The starting design is an 82-residue minibinder that lays its fourth helix across a patch of helix, strand and loop on its target, a glycosyltransferase family 2 protein from Microbacteriaceae.

Target sequence: MQPRVTAILVAHEGAQFLDRTLQALAAQTRRPDQVVAVDLGSRDGSAALLAAADPTRMVQAPARMTFGQAVDQAVRVIPAPEGDHELLWLLSADNAPAPDALERLLAAIEASPSVAVAGPKLMEWDHPGYIHELGTTLTTLGAAVPVVDVELDQAQYDDMSDVLGVAAGGMLVRHRLWDELGGFDEALPVIDDALDLCVRARLAGHRVVVVPAARVASAGDAAPGKA

Starting binder: HRKRVTIDEIIARVKEEAEEAKKNGKTDDYELLSELLEYFLRKKEEGYSNVEDLAKAIESDPSLPGFFKRKLLYFTARVDFE

From that helix, the binder's Leu73, Thr76 and Ala77 gather around the target's Leu203, while Tyr74 and Phe81 reach neighbouring parts of the patch. The third helix and Arg4, in the opening loop, add contacts along target residues 202 to 205.

All structures and binding effects here are computed estimates that only experiments could confirm. Each round makes replacements in the binder and is compared with the template, the best design so far.

Would you expect E52R+L73I+R78E to loosen this binder's hold on the target? Yes, it is predicted to loosen. Residue 52 still lies against the target's Ala204, but its backbone hydrogen bond partner shifts from Gly205 to Ala204. Ile73 keeps leucine's contact with Leu203, though the binder's Thr76 loses its own. Arg78 rested on the target's Thr140, whereas the shorter, acidic glutamate only grazes Leu138 and Thr139. No single replacement can be blamed, and the template stands.

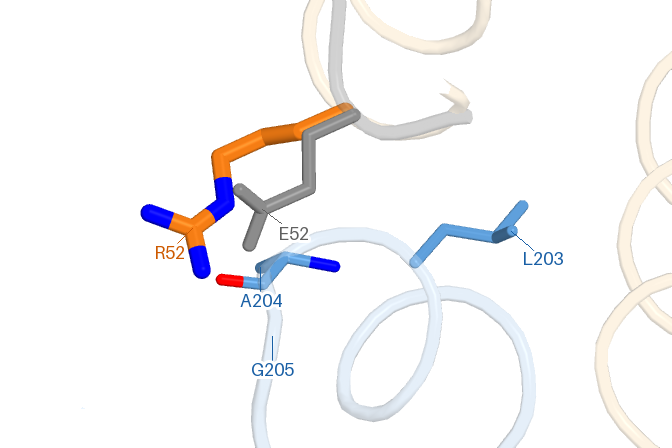
E52R beside the target's Leu203, Ala204 and Gly205, with the old side chain gray, the new one orange and target residues blue. These views use one predicted model apiece and draw its polar contacts as dashes; the text follows the consensus of the predictions, so the two can differ.

R78H: keep or toss, binding-wise? Toss; predicted binding worsens sharply. The complex no longer settles into a reliable arrangement. Histidine is shorter and stiffer than arginine, so it may be unable to cover the target's Thr140.

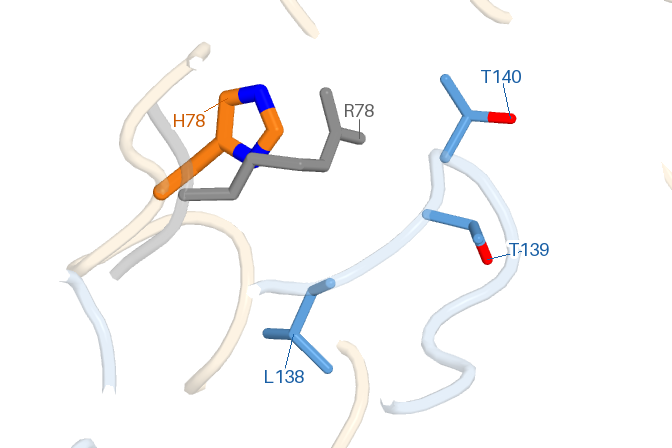
R78H laid onto the earlier design's pose, near the target's Leu138, Thr139 and Thr140.

What is the expected binding outcome of S60N? Probably unchanged binding. Neither serine nor asparagine at this third-helix position makes lasting contact with the target. The binder's Glu52 and Thr76 lose their packing on Ala204 and Leu203 at little apparent cost, and the template keeps its serine.

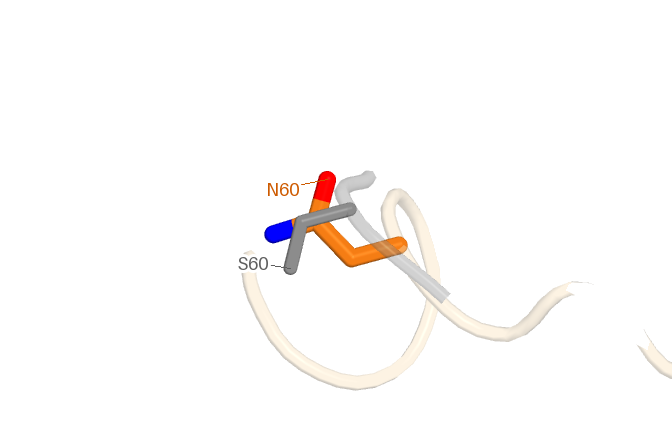
S60N, with no target residue close enough to be drawn.

Could you let me know whether F81H is likely to hurt the interaction? Yes, it likely hurts it. Phe81 spans the target's Asp162, Val163, Leu164 and Arg202, while histidine reaches only Val163 and Leu164. A smaller, more polar ring seems to fill this partly greasy site less well, so phenylalanine stays.

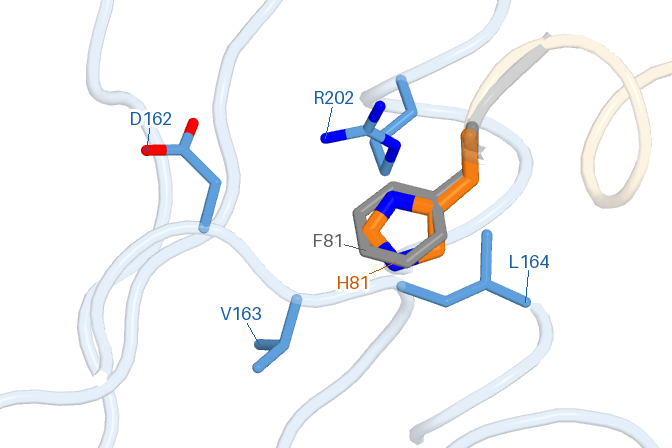
F81H among the target's Asp162, Val163, Leu164 and Arg202.

Does K71R+Y74H weaken the interaction between binder and target? Yes, the modelled interaction weakens. Arginine preserves Lys71's hydrogen bond to the backbone of the target's Leu141. Histidine, like Tyr74, lies against Leu138, Asp196 and Val199 and hydrogen-bonds to Asp196. Apart from the binder's Glu52 slipping off Ala204, the contacts offer little explanation. The pair is dropped.

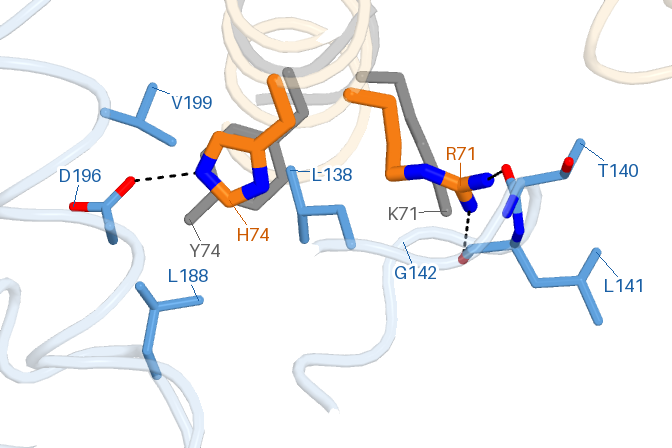
K71R+Y74H near the target's Leu138, Leu141, Asp196 and Val199.

Would you expect E59A+L73M+A77L to loosen the hold? Yes, greatly: no credible complex is predicted, and the template stays. Glu59, on the third helix, only brushed the target's Arg200, but Leu73 and Ala77 both pressed on Leu203, with Ala77 also meeting Val199. Extra bulk could crowd that hydrophobic surface, although this round cannot separate the replacements.

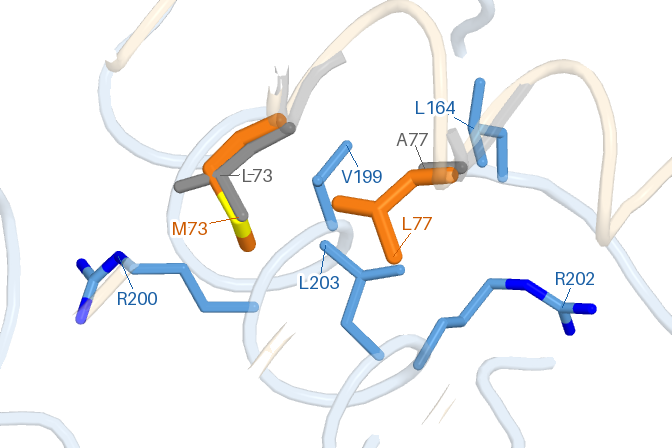
L73M and A77L laid onto the earlier design's pose, by the target's Val199 and Leu203.

R70H+Y74R+R78E: keep or toss? Toss; computed binding falls steeply, leaving no dependable placement. In the template, Arg70 rests on the target's Leu188, Arg78 on Thr140, and Tyr74 between Leu138, Asp196 and Val199. Arginine at 74 might pair with Asp196, but it would trade an aromatic ring for a charge beside nonpolar residues. That is only one possible cause.

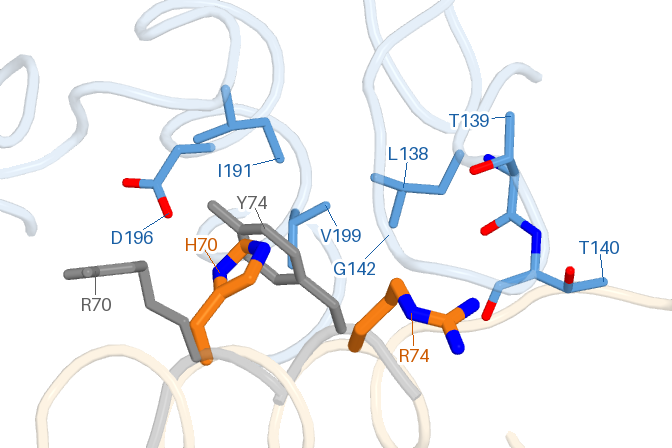
R70H and Y74R laid onto the earlier design's pose, near the target's Leu138, Asp196 and Val199.

What is the expected binding outcome of A77L alone? Probably much diminished binding. This replacement is enough by itself to leave the binder without a convincing position. Alanine's methyl group sits against the target's Val199 and Leu203, and leucine presumably needs more room than the helix can give. Ala77 stays.

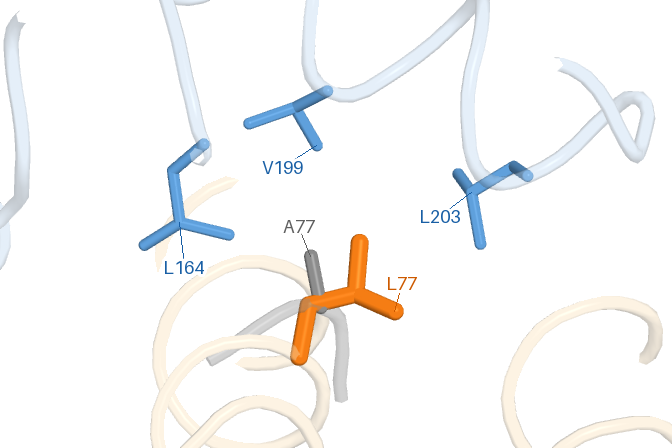
A77L against the target's Leu164, Val199 and Leu203.

Is R70M likely to hurt the interaction? No, it is predicted to help, and it enters the template. Arg70, on the fourth helix, leaned on the target's Leu188, which methionine only skims, so added contact does not explain the gain. Removing a charge beside a hydrophobic residue may be the benefit.

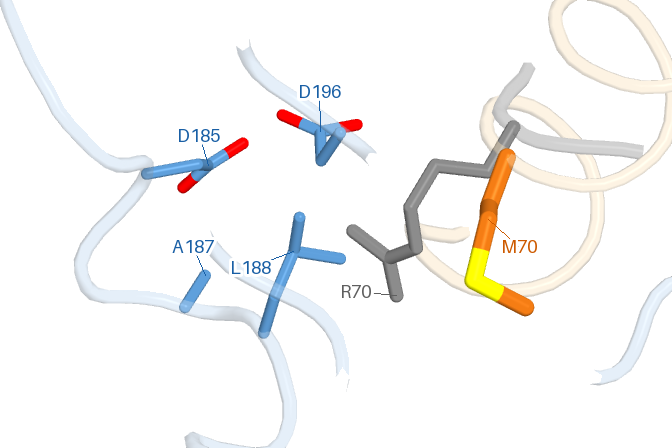
R70M near the target's Asp185, Ala187, Leu188 and Asp196.

Does R4Q weaken the interaction? Yes, the predicted interaction weakens severely. In the current template, Arg4 hydrogen-bonds to the backbone of the target's Arg202 and Leu203. Here glutamine finds no stable partner, and the binder's Glu59 also loses contact with Arg200. Losing the loop's attachment plausibly accounts for the drop, and the template is unchanged.

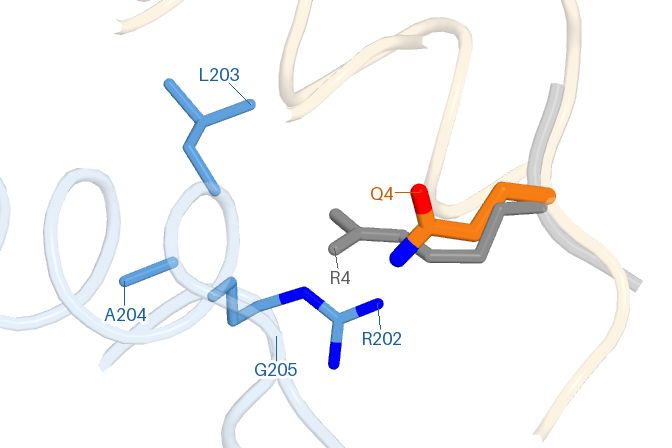
R4Q beside target residues Arg202 through Gly205.

Would you expect L73W+R78W to loosen the hold? Yes, it is predicted to loosen drastically, with no trustworthy fit remaining. Leu73 lay on the target's Leu203, and Arg78 in this template on Leu138. Tryptophan at 73 could overfill the space where the helix meets Leu203, but the pair does not reveal which ring is at fault. It is set aside.

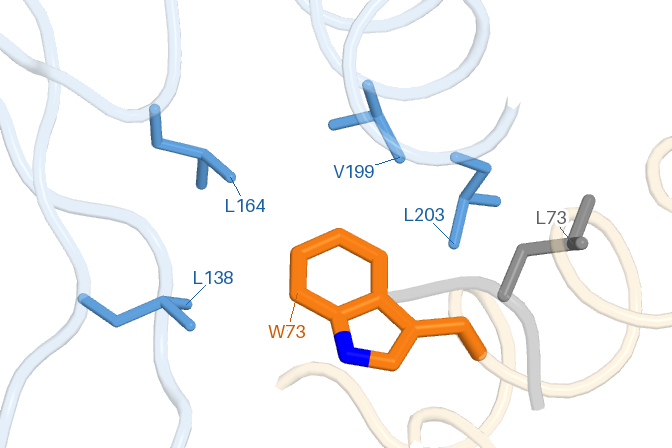
L73W near the target's Leu138, Leu164, Val199 and Leu203.

R4Q+E52K+R78W: keep or toss? Keep; predicted binding improves, making this the template. Gln4 now forms the backbone hydrogen bonds to the target's Arg202 and Leu203 that arginine made. The binder's Arg2 joins in, bonding to the backbone of Arg202 and His206 despite sitting near Arg202's positive charge. Trp78 settles on Thr140, where Arg78 had touched Leu138. Lys52 rests more lightly on Ala204 than glutamate did, and Glu59 leaves Arg200.

Credit belongs to the combination. Since R4Q fared badly alone, what seems to matter is whether the loop engages the target's backbone, which depends on its surroundings. Tryptophan is evidently acceptable at 78, which shifts suspicion for the previous round toward L73W.

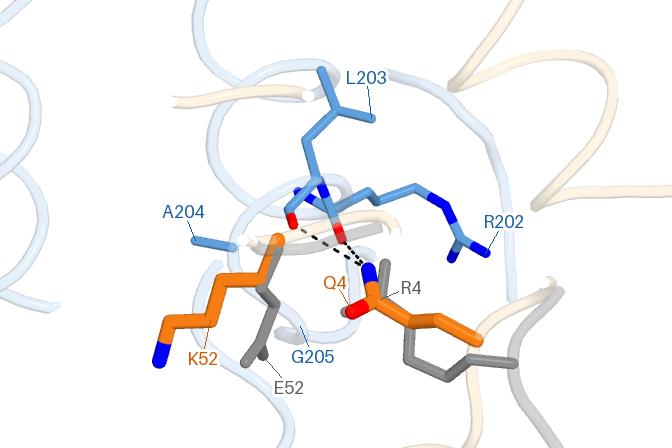
R4Q and E52K beside the target's Arg202, Leu203, Ala204 and Gly205.

What is the expected binding outcome of V51I+E82Q? Probably improved binding, so both join the template. Ile51, at the start of the third helix, touches the target's Leu203 less than valine did, and the terminal residue 82 makes no lasting contact in either form. The visible gain is a salt bridge between the binder's Asp80 and the target's Arg202, perhaps reflecting a small repositioning that cannot be assigned to either replacement.

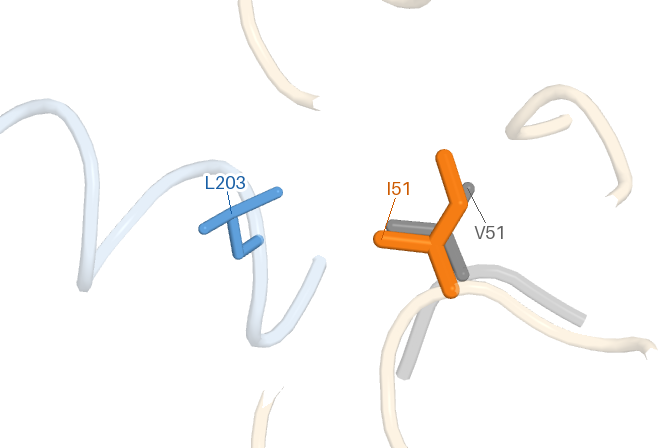
V51I next to the target's Leu203.

Could you tell me whether E17R+F67W is likely to hurt the interaction? Yes, it likely hurts badly, and it is not adopted. Residue 17, on the first helix, meets the target's Thr140 as either glutamate or arginine. Residue 67, on the fourth, stays off the target, and the binder's Arg2 even gains a backbone hydrogen bond with Gly205. These contacts do not explain the loss; the charge reversal or the larger ring might disturb the binder itself.

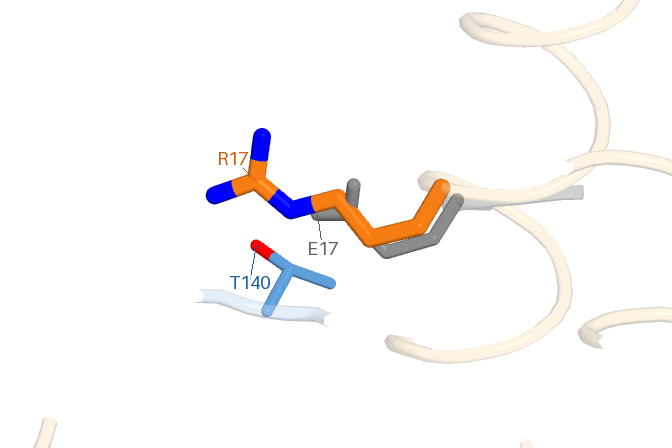
E17R beside the target's Thr140.

Does E17K+K71I+F81N weaken the interaction? Yes, very much in the prediction, which yields no secure docking. Lysine reverses a charge beside the target's Thr140, isoleucine lacks the amine with which Lys71 can bond to Leu141's backbone, and asparagine removes the ring spanning Asp162 to Leu164 and Arg202. That loss echoes F81H, but any of them could contribute. The template holds.

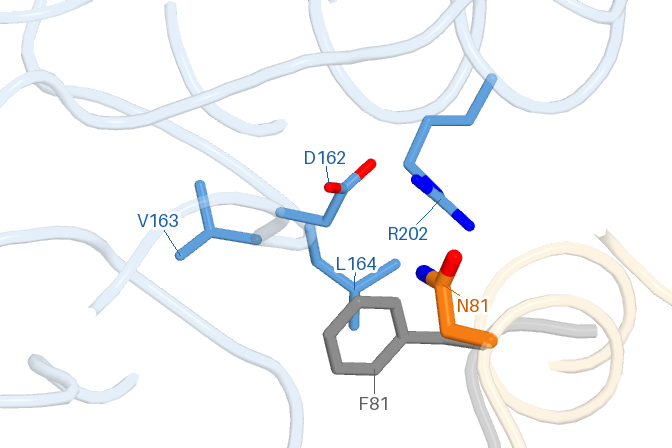
F81N laid onto the earlier design's pose, among the target's Asp162, Val163, Leu164 and Arg202.

Would you expect R2E+A77G to loosen the hold? Yes, the predicted hold loosens greatly, with no well-defined complex, so neither is kept. Glutamate at 2 would seem to relieve repulsion from the target's Arg202. Glycine at 77, however, removes the methyl group touching Val199 and Leu203 and tends to destabilize helices. It is a plausible culprit, though untested alone.

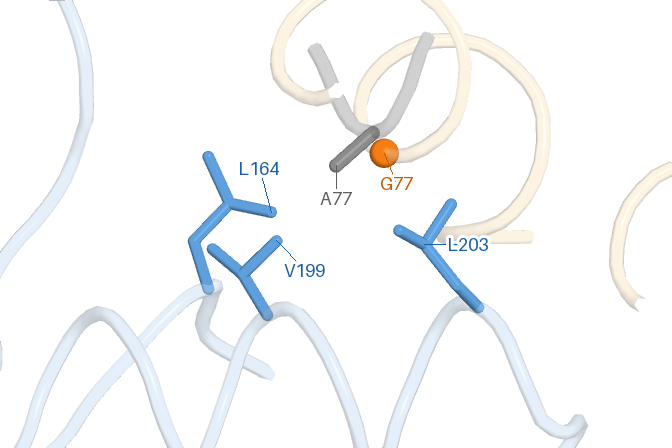
A77G laid onto the earlier design's pose, by the target's Leu164, Val199 and Leu203.

The best design overall carries R4Q+V51I+E52K+R70M+R78W+E82Q. It is predicted to bind far better than the start, with a confidently modelled interface in which the second helix's Asp29 and Leu33 also meet the target's Leu141.

Final binder: HRKQVTIDEIIARVKEEAEEAKKNGKTDDYELLSELLEYFLRKKEEGYSNIKDLAKAIESDPSLPGFFKMKLLYFTAWVDFQ

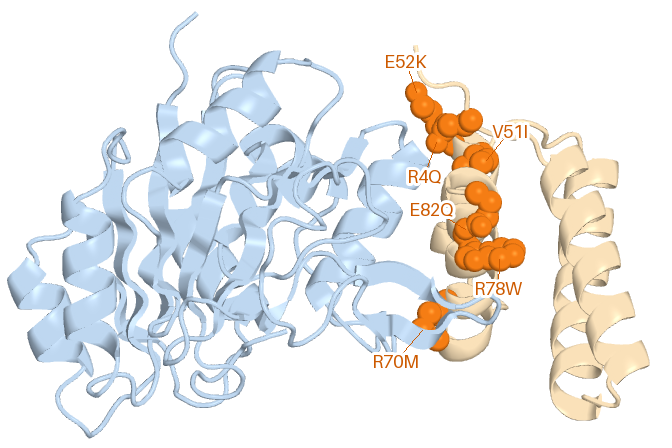
The whole final complex, with the target pale blue, the binder pale orange and side chains that differ from the start as orange spheres.

What does this target want from a binder? The predictions favor a helix fitted closely over its Val199 and Leu203, with small Ala77 flanked by Leu73 and Thr76. They favor Tyr74 reaching Leu138 and hydrogen-bonding to Asp196, and Phe81 covering Asp162 to Leu164 and Arg202. Around these, the preferred arrangement has uncharged Met70 near the target's Leu188, Lys71 bonding to Leu141's backbone, a long or broad side chain at 78 over Thr140, Asp80 paired with Arg202, and a loop that hydrogen-bonds to the backbone of Arg202 and Leu203.

They argue against leucine at binder position 77, histidine at 78 or 81, and glutamine at 4 without its accompanying replacements. Less certainly, because these come only in combinations, they also discourage glycine at 77, tryptophan at 73, replacing Tyr74 and placing a positive charge at 17.